# Nanobody substitutions against a Paenibacillus JAB domain protein

The starting design was a nanobody (VHH) modelled against a helix and the neighboring strands and loops of a JAB domain-containing protein from Paenibacillus. All structures here, and every gain, loss or lack of change, were computed rather than measured.

Target sequence: MAETSLNNIQMTIKAYEELLAICARLYPHEACGVLAQSEFSESVDLVLPIQNVHDHPENFFSFHPREWTHTFFGMQKNRQQLAGFFHSHPHSEALPSLSDYDGFVPLTGMTYWIVSLQEADSPSVQPYQMRDGQLKSLPLVLA

Starting nanobody: DVQLVESGGGLVQPGGSLRLSCAASESISNIAELAWYRQGPGEQRELVAVIVVGFPIAYADSVKGRFTISRDNAKNMVYLLMSNLRPEDTAVYYCNRNRRGPWGQGTQVTVSS

The two are predicted to dock like this:
């Protein structure tokens, strides 16, 4: 089987720190939202949280519909590109769960970011991309 | 590799209805973001409605309650049902995926008495 080299994905240090802070603030609920790139940025530089309105927010997430709408149209108005989606795992590793896997749709050009708060003094961020029906991890480069 | 072709526009009186169609050349089952945009005379293209699979359908405030976006994966179609049309809805309407070019020719909607 031929091995395909995965491209890395870049995130600014400011956005990385902001992502971790948002996820920590919402603990023990799953934080969720979108990640975006400013018009001329080659890196993910915007973290746009959306309220989690799931009935069981410690283990699942659902976007607040009005906040989702406002966020998506805001990105269009500001010429920001939707780069990916994020959610946090307050009590588990930054690996897709079965429910995460069932909820992921093979989205061309989209990345799925999981933030683990399992170890409070060592949070981790792992982006994924769906390829051939499987989530493949992407190397994250802070810029 | 997926071409999207818009149709169903026309001239309609205020308060009228139209259904716009967007035909895809290939399966849209793997396309998570499908949207309608419009561009009025001298204006920038603006988002009207969007389906992102797994997330709530989103509408521009100016069309909420009057327009309905839907998709039919079996027919490879995206629709925009427009009702209670107003003169300010006059525009060329485009459908697109992932907000990426190339854009199609669009379909003209003209609301005039």
């Amino acid at each position: 089987m031929a091995e395909t080299s995965l491209n890395n994905i870049q995130m600014t240090i400011k956005a990385y720190e902001e992502l971790l802070a948002i996820c920590a603030r919402l603990y023990p609920h799953e934080a969720c939202g979108v990640l975006a790139q400013s018009e001329f940025s080659e890196s993910v530089d915007l973290v746009l949280p959306i309220q989690n309105v799931h009935d069981h927010p410690e283990n699942f997430f659902s976007f607040h519909p009005r906040e989702w709408t406002h966020t998506f149209f805001g990105m269009q108005k500001n010429r920001q590109q939707l780069a990916g989606f994020f959610h946090s795992h307050p009590h588990s590793e930054a690996l897709p769960s079965l429910s995460d896997y069932d909820g992921f749709v093979p989205l061309t050009g989209m990345t799925y970011w999981i933030v683990s708060l399992q170890e409070a003094d060592s949070p981790s961020v792992q982006p994924y991309q769906m390829r051939d029906g499987q989530l493949k991890s992407l190397p994250l480069v802070l810029a | 590799d997926v071409q999207l072709v818009e149709s169903g526009g026309g001239l309609v009186q205020p308060g009228g209805s139209l259904r716009l169609s967007c035909a895809a050349s290939e399966s849209i089952s793997n396309i998570a973001e499908l949207a309608w945009y419009r561009q009025g005379p001298g204006e920038q293209r603006e988002l009207v409605a969007v389906i992102v699979v797994g997330f709530p359908i989103a509408y521009a405030d100016s069309v909420k309650g009057r327009f309905t976006i839907s998709r039919d994966n079996a027919k490879n179609m995206v629709y925009l049902l427009m009702s209670n049309l107003r003169p300010e809805d006059t525009a060329v309407y485009y459908c697109n995926r992932n907000r990426r070019g190339p854009w199609g020719q669009g379909t003209q909607v003209t609301v005039s008495s």

Residues are numbered sequentially along each chain, not by an antibody scheme.

The interface was largely hydrophobic. In the binder's CDR2, F55 lay against the target's F63, W68 and F85, while P56 rested on P65 and W68 and hydrogen-bonded to W68 through its backbone. Nearby, binder V50, V52, V53 and A58 met target F72, W68, V105 and T69, respectively.

In CDR1, A32 touched the target's L107 and E33 its F72. Framework L47 covered target F72 and F73, with binder A60 also on F73. From CDR3, R99 hydrogen-bonded to the backbone of target Q80.

## S29->A and A32->Y

This CDR1 mutant was computed to be about neutral, so the start remained the running best. Binder position 29 had no lasting target contact as serine or alanine. Y32 lay on target L107 as alanine had, and binder V52 additionally reached target F72, without appreciable benefit.

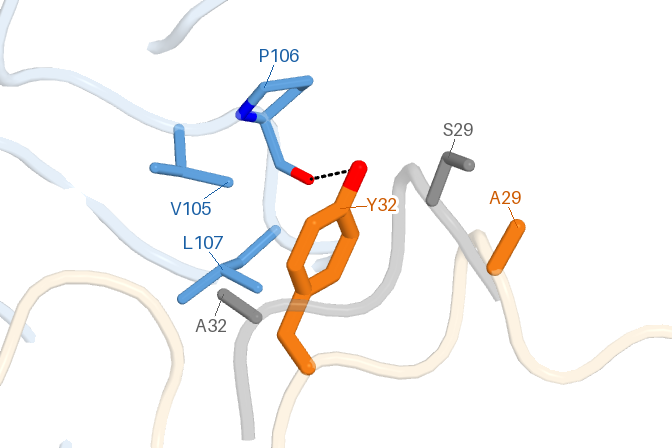
A32->Y and S29->A are shown with target V105, P106 and L107, with old side chains in gray, new ones in orange and target residues in blue. Here and below, any dashes link polar atoms that lie close in one sampled model; the discussion ignores those that don't recur across predictions.

## A32->Y

Alone, A32->Y also left predicted binding essentially unchanged and was not kept. The tyrosine extended from target L107 to M110, and binder V52 again gained F72. There was apparently room for a ring here, but filling it brought little.

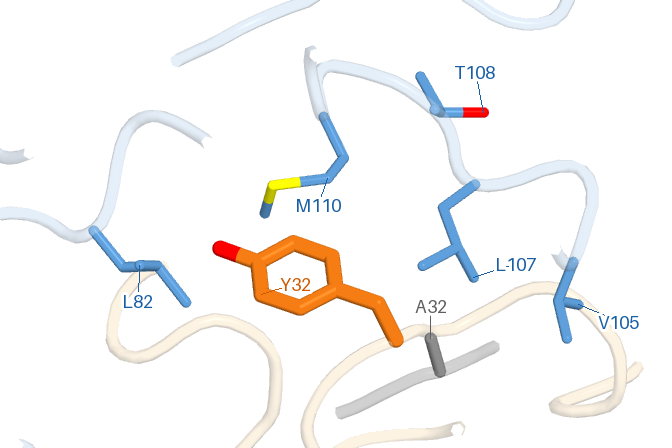
A32->Y is shown with target L82, V105, L107, T108 and M110.

## S29->A and I31->V

The predicted effect of this pair was negative. Neither CDR1 residue had steadily touched the target, yet the mutant could not be placed reliably, so contacts do not explain the loss. Since S29->A had been tolerated earlier, suspicion falls on I31->V, which may have weakened support for the loop.

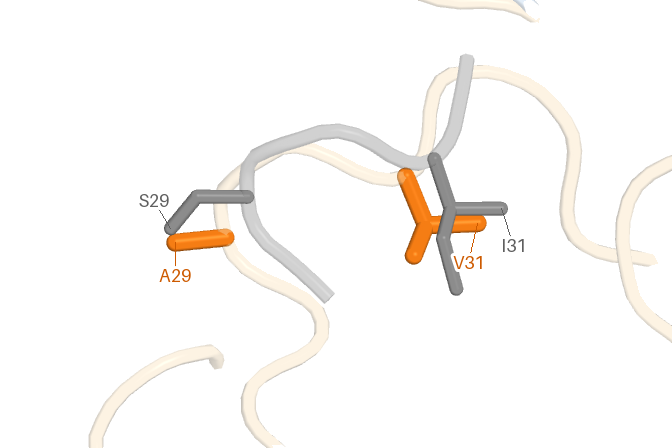
S29->A and I31->V are shown, with no target residue near enough to be drawn.

## A58->Y and Y59->F

These CDR2 substitutions were predicted to impair binding and left the pose uncertain. Binder A58 had sat against target T69, while Y59 only grazed T69 and F73. A ring at 58 may have crowded the helix, although the lost hydroxyl at 59 could also have mattered.

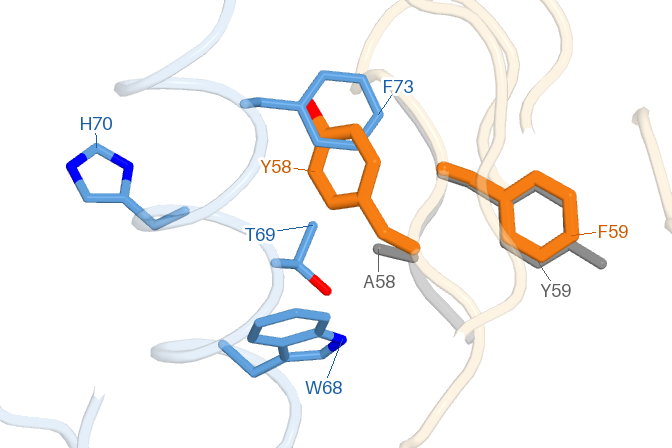
A58->Y and Y59->F, laid onto the earlier design's pose, are shown with target W68, T69, H70 and F73.

## V52->R

With V52->R, the modelled interface deteriorated, and no dependable arrangement emerged. The CDR2 valine had rested on target W68. Arginine is long and charged, and probably suited this snug, nonpolar site poorly.

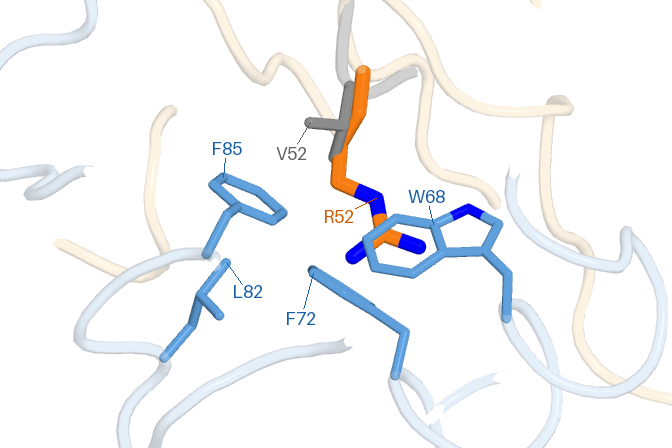
V52->R, laid onto the earlier design's pose, is shown with target W68, F72, L82 and F85.

## P56->I and I57->T

This mutant was computed to be unfavorable, and its placement was unresolved. Binder P56 had supplied both packing and a backbone hydrogen bond, whereas I57 merely brushed target T69. Proline restricts the backbone, so replacing it plausibly loosened CDR2 against target W68, though the two substitutions were not separated.

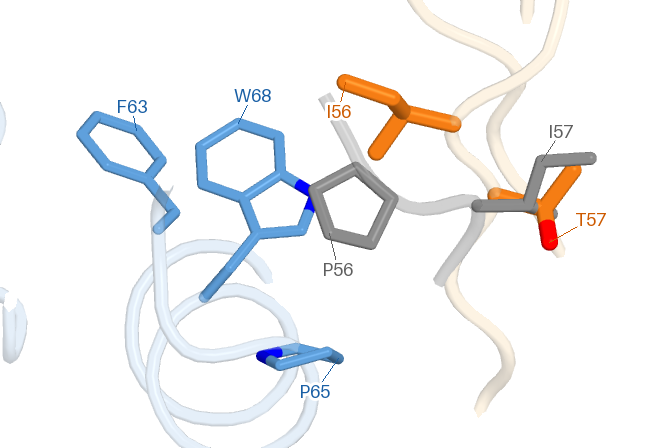
P56->I and I57->T, laid onto the earlier design's pose, are shown with target F63, P65 and W68.

## F55->Y and Y59->D

The predicted effect was negative, with no trustworthy pose. Binder F55 had lain among the target's F63, W68 and F85, where an added hydroxyl might have lacked room or a partner. Y59->D also replaced a peripheral ring with a charge, so either could have been responsible.

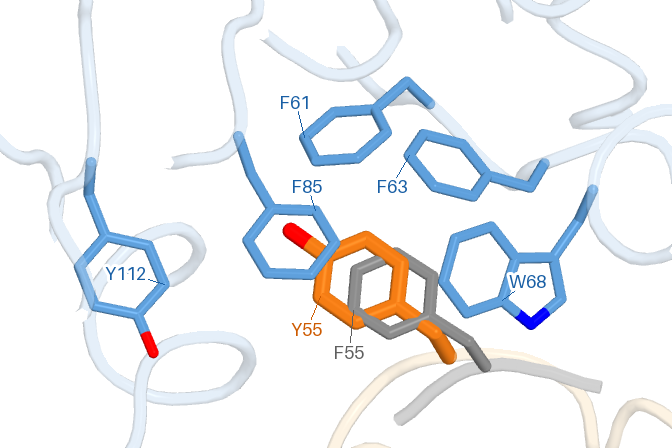
F55->Y is shown with target F61, F63, W68, F85 and Y112.

## A58->S and N98->H

Predicted binding was impaired by this pair, and the nanobody's position became doubtful. Serine added polarity where binder A58 had met target T69, while N98 in CDR3 had made no persistent target contact. The contacts could not establish which substitution mattered.

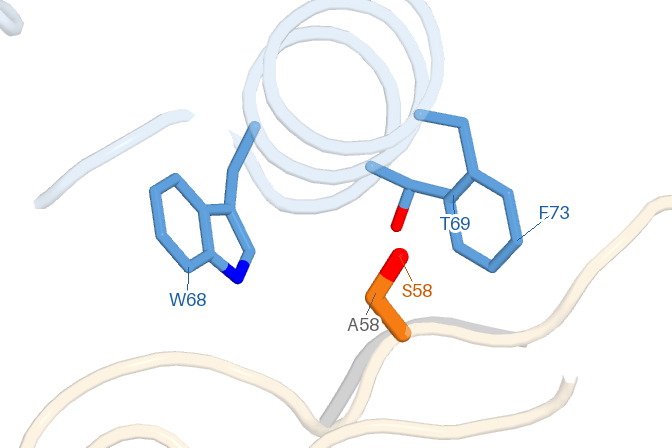
A58->S, laid onto the earlier design's pose, is shown with target W68, T69 and F73.

## A32->S and V50->I

The modelled interface deteriorated in this mutant, which found no settled pose. Serine placed a small polar group where binder A32 had touched target L107, and isoleucine added bulk where V50 had met target F72. Either might have disturbed the nonpolar packing.

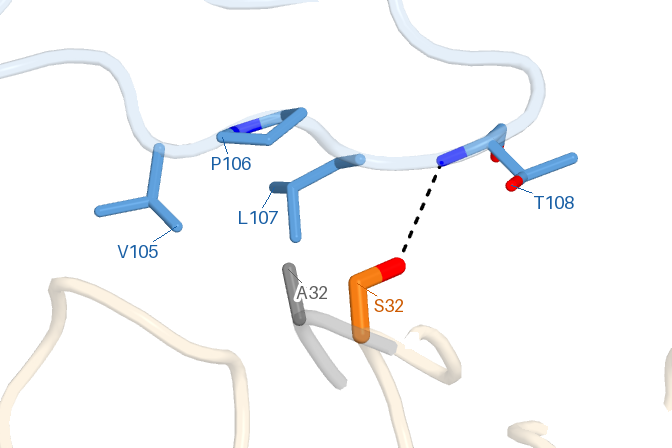
A32->S is shown with target V105, P106, L107 and T108.

## A32->Y and F55->A

This pair was computed to be strongly favorable and became the running best. Binder Y32 now lay on target M110 instead of L107, and V52 gained F72. A55 kept target F63 and W68, though not the phenylalanine's contact with F85.

Because A32->Y alone had been neutral, the gain pointed to F55->A, at least alongside Y32. A small side chain may have let CDR2 settle more comfortably against the target's aromatic cluster. A residue that touches many neighbors can still be too large for its site.

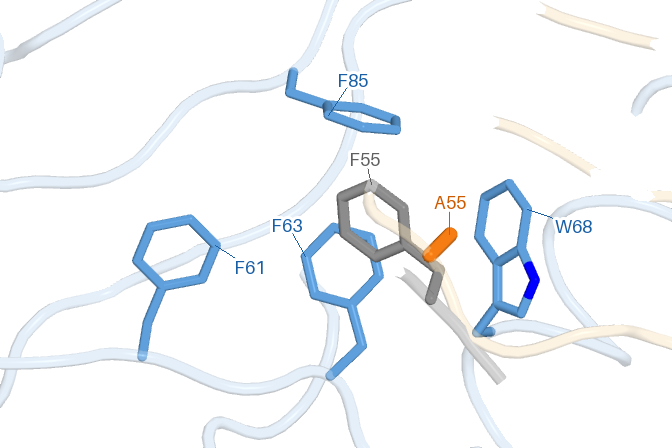
F55->A is shown with target F61, F63, W68 and F85.

## V52->L and R99->S

Made on the new running best, these substitutions had a strongly negative predicted effect. Binder L52 retained target W68 and F72, but S99 hydrogen-bonded to target Q76 in place of arginine's bond to the Q80 backbone.

The pose shifted. Binder V50 and A58 gained target F73, and V53 formed a backbone hydrogen bond to W68. However, binder A55 lost target F63 and W68, and P56 lost F63. The new contacts apparently did not make up for dislodging the CDR2 tip, which either substitution could have caused.

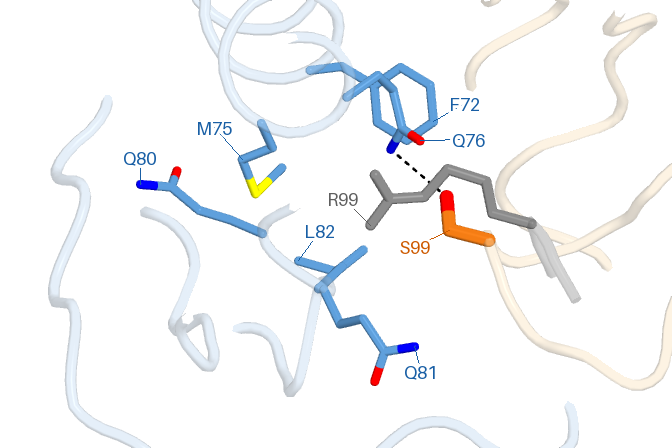
R99->S is shown with target F72, M75, Q76, Q80, Q81 and L82.

## P56->A and R100->K

This mutant was predicted to impair binding severely and could not be docked convincingly. In the running best, P56 touched target F63, P65 and W68 and kept its backbone hydrogen bond, while CDR3's R100 only skimmed target Q81. Loss of the proline seems the likelier cause, consistent with the P56->I mutant, but neither case isolated it.

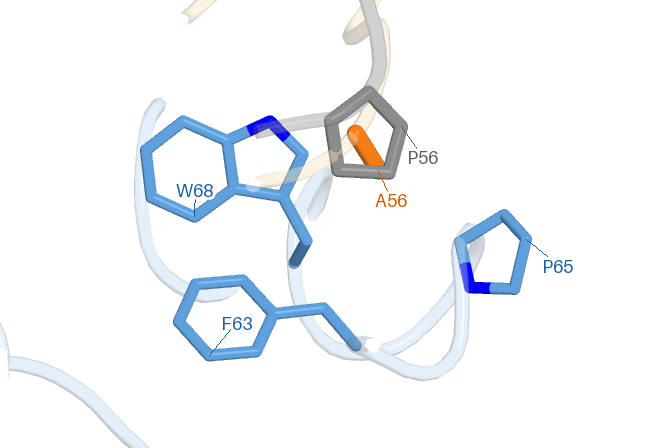
P56->A is shown with target F63, P65 and W68.

## I57->V and Y59->P

The modelled interface deteriorated sharply, leaving no reliable pose. Both binder residues had only marginal contact with the target helix, so lost packing explains little. Y59 may help support the nanobody's own structure, and proline would also remove a backbone hydrogen-bond donor.

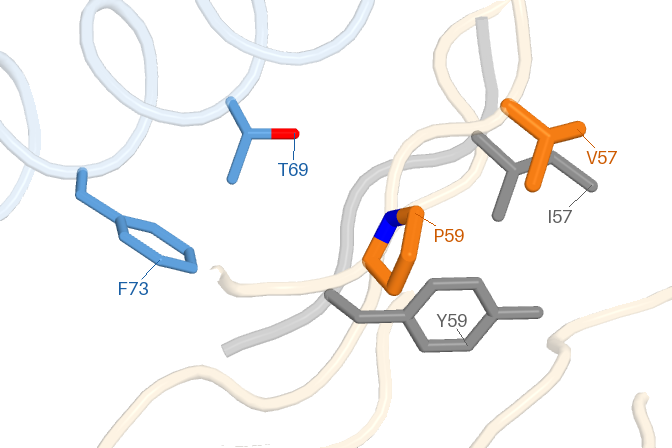
I57->V and Y59->P are shown with target T69 and F73.

## V52->Y

This single substitution was computed to be highly unfavorable, and the binding mode became uncertain. Valine had fitted against target W68 and F72. Together with the arginine and leucine mutants, the result suggested that this site had little room for anything larger, even an aromatic ring.

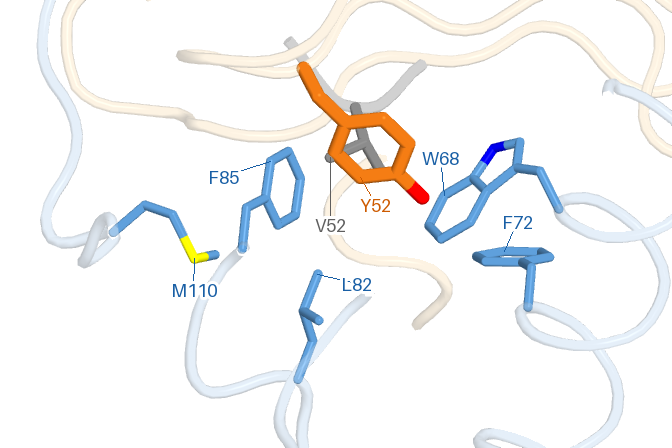
V52->Y is shown with target W68, F72, L82, F85 and M110.

## G101->A

G101->A was predicted to improve binding and was carried into the running best. Neither glycine nor alanine at this CDR3 position steadily touched the target, so contacts do not account for the gain. Alanine may have helped by limiting the loop's flexibility.

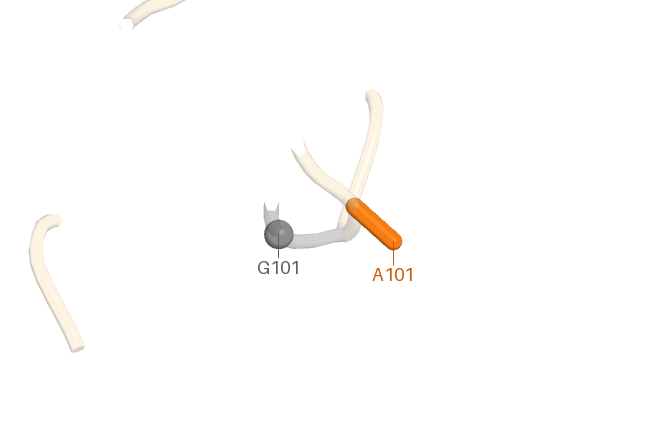
G101->A is shown, with no target residue within drawing range.

## V52->L and Y59->K

The predicted effect was strongly negative, and no clear pose remained. Leucine again enlarged the binder side chain facing target W68 and F72, while lysine replaced the ring that had grazed T69 and F73. Both positions had featured in earlier losses, and their shares here could not be separated.

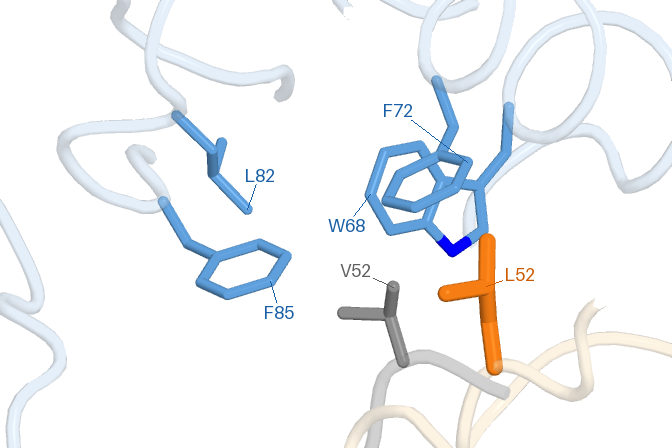
V52->L is shown with target W68, F72, L82 and F85.

## The final design

The best design overall carried A32->Y, F55->A and G101->A, and was computed to be far more favorable than the start.

Final nanobody: DVQLVESGGGLVQPGGSLRLSCAASESISNIYELAWYRQGPGEQRELVAVIVVGAPIAYADSVKGRFTISRDNAKNMVYLLMSNLRPEDTAVYYCNRNRRAPWGQGTQVTVSS

In its confidently modelled interface, binder Y32 lay against target L82, L107 and M110, and A55 reached F85 as well as F63 and W68. Framework K64 sat near the target's like-charged R66, a possible repulsion that no mutant examined.

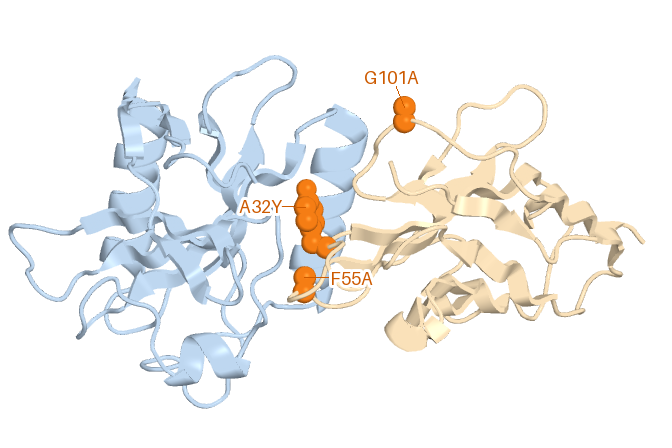
The final complex is shown with the target in pale blue, the binder in pale orange and side chains that differ from the start as orange spheres.

## What this target wants from a binder

The predictions favored compact, nonpolar side chains against the target's aromatic surface. CDR2 carried most of the interface, with alanine at 55 and proline at 56 against target F63 and W68, valines at 50 and 52 against F72, and alanine at 58 against T69. Binder E33, L47 and A60 completed the cover of target F72 and F73, and R99 reached the Q80 backbone. Tyrosine at 32 was accommodated, though neutral alone, and alanine was preferred to glycine at 101.

The clearest thing to avoid, by these predictions, was a larger residue at binder position 52. Mutants replacing P56, A58 or Y59 also consistently fared worse, but each carried a second substitution, so those cautions are less certain.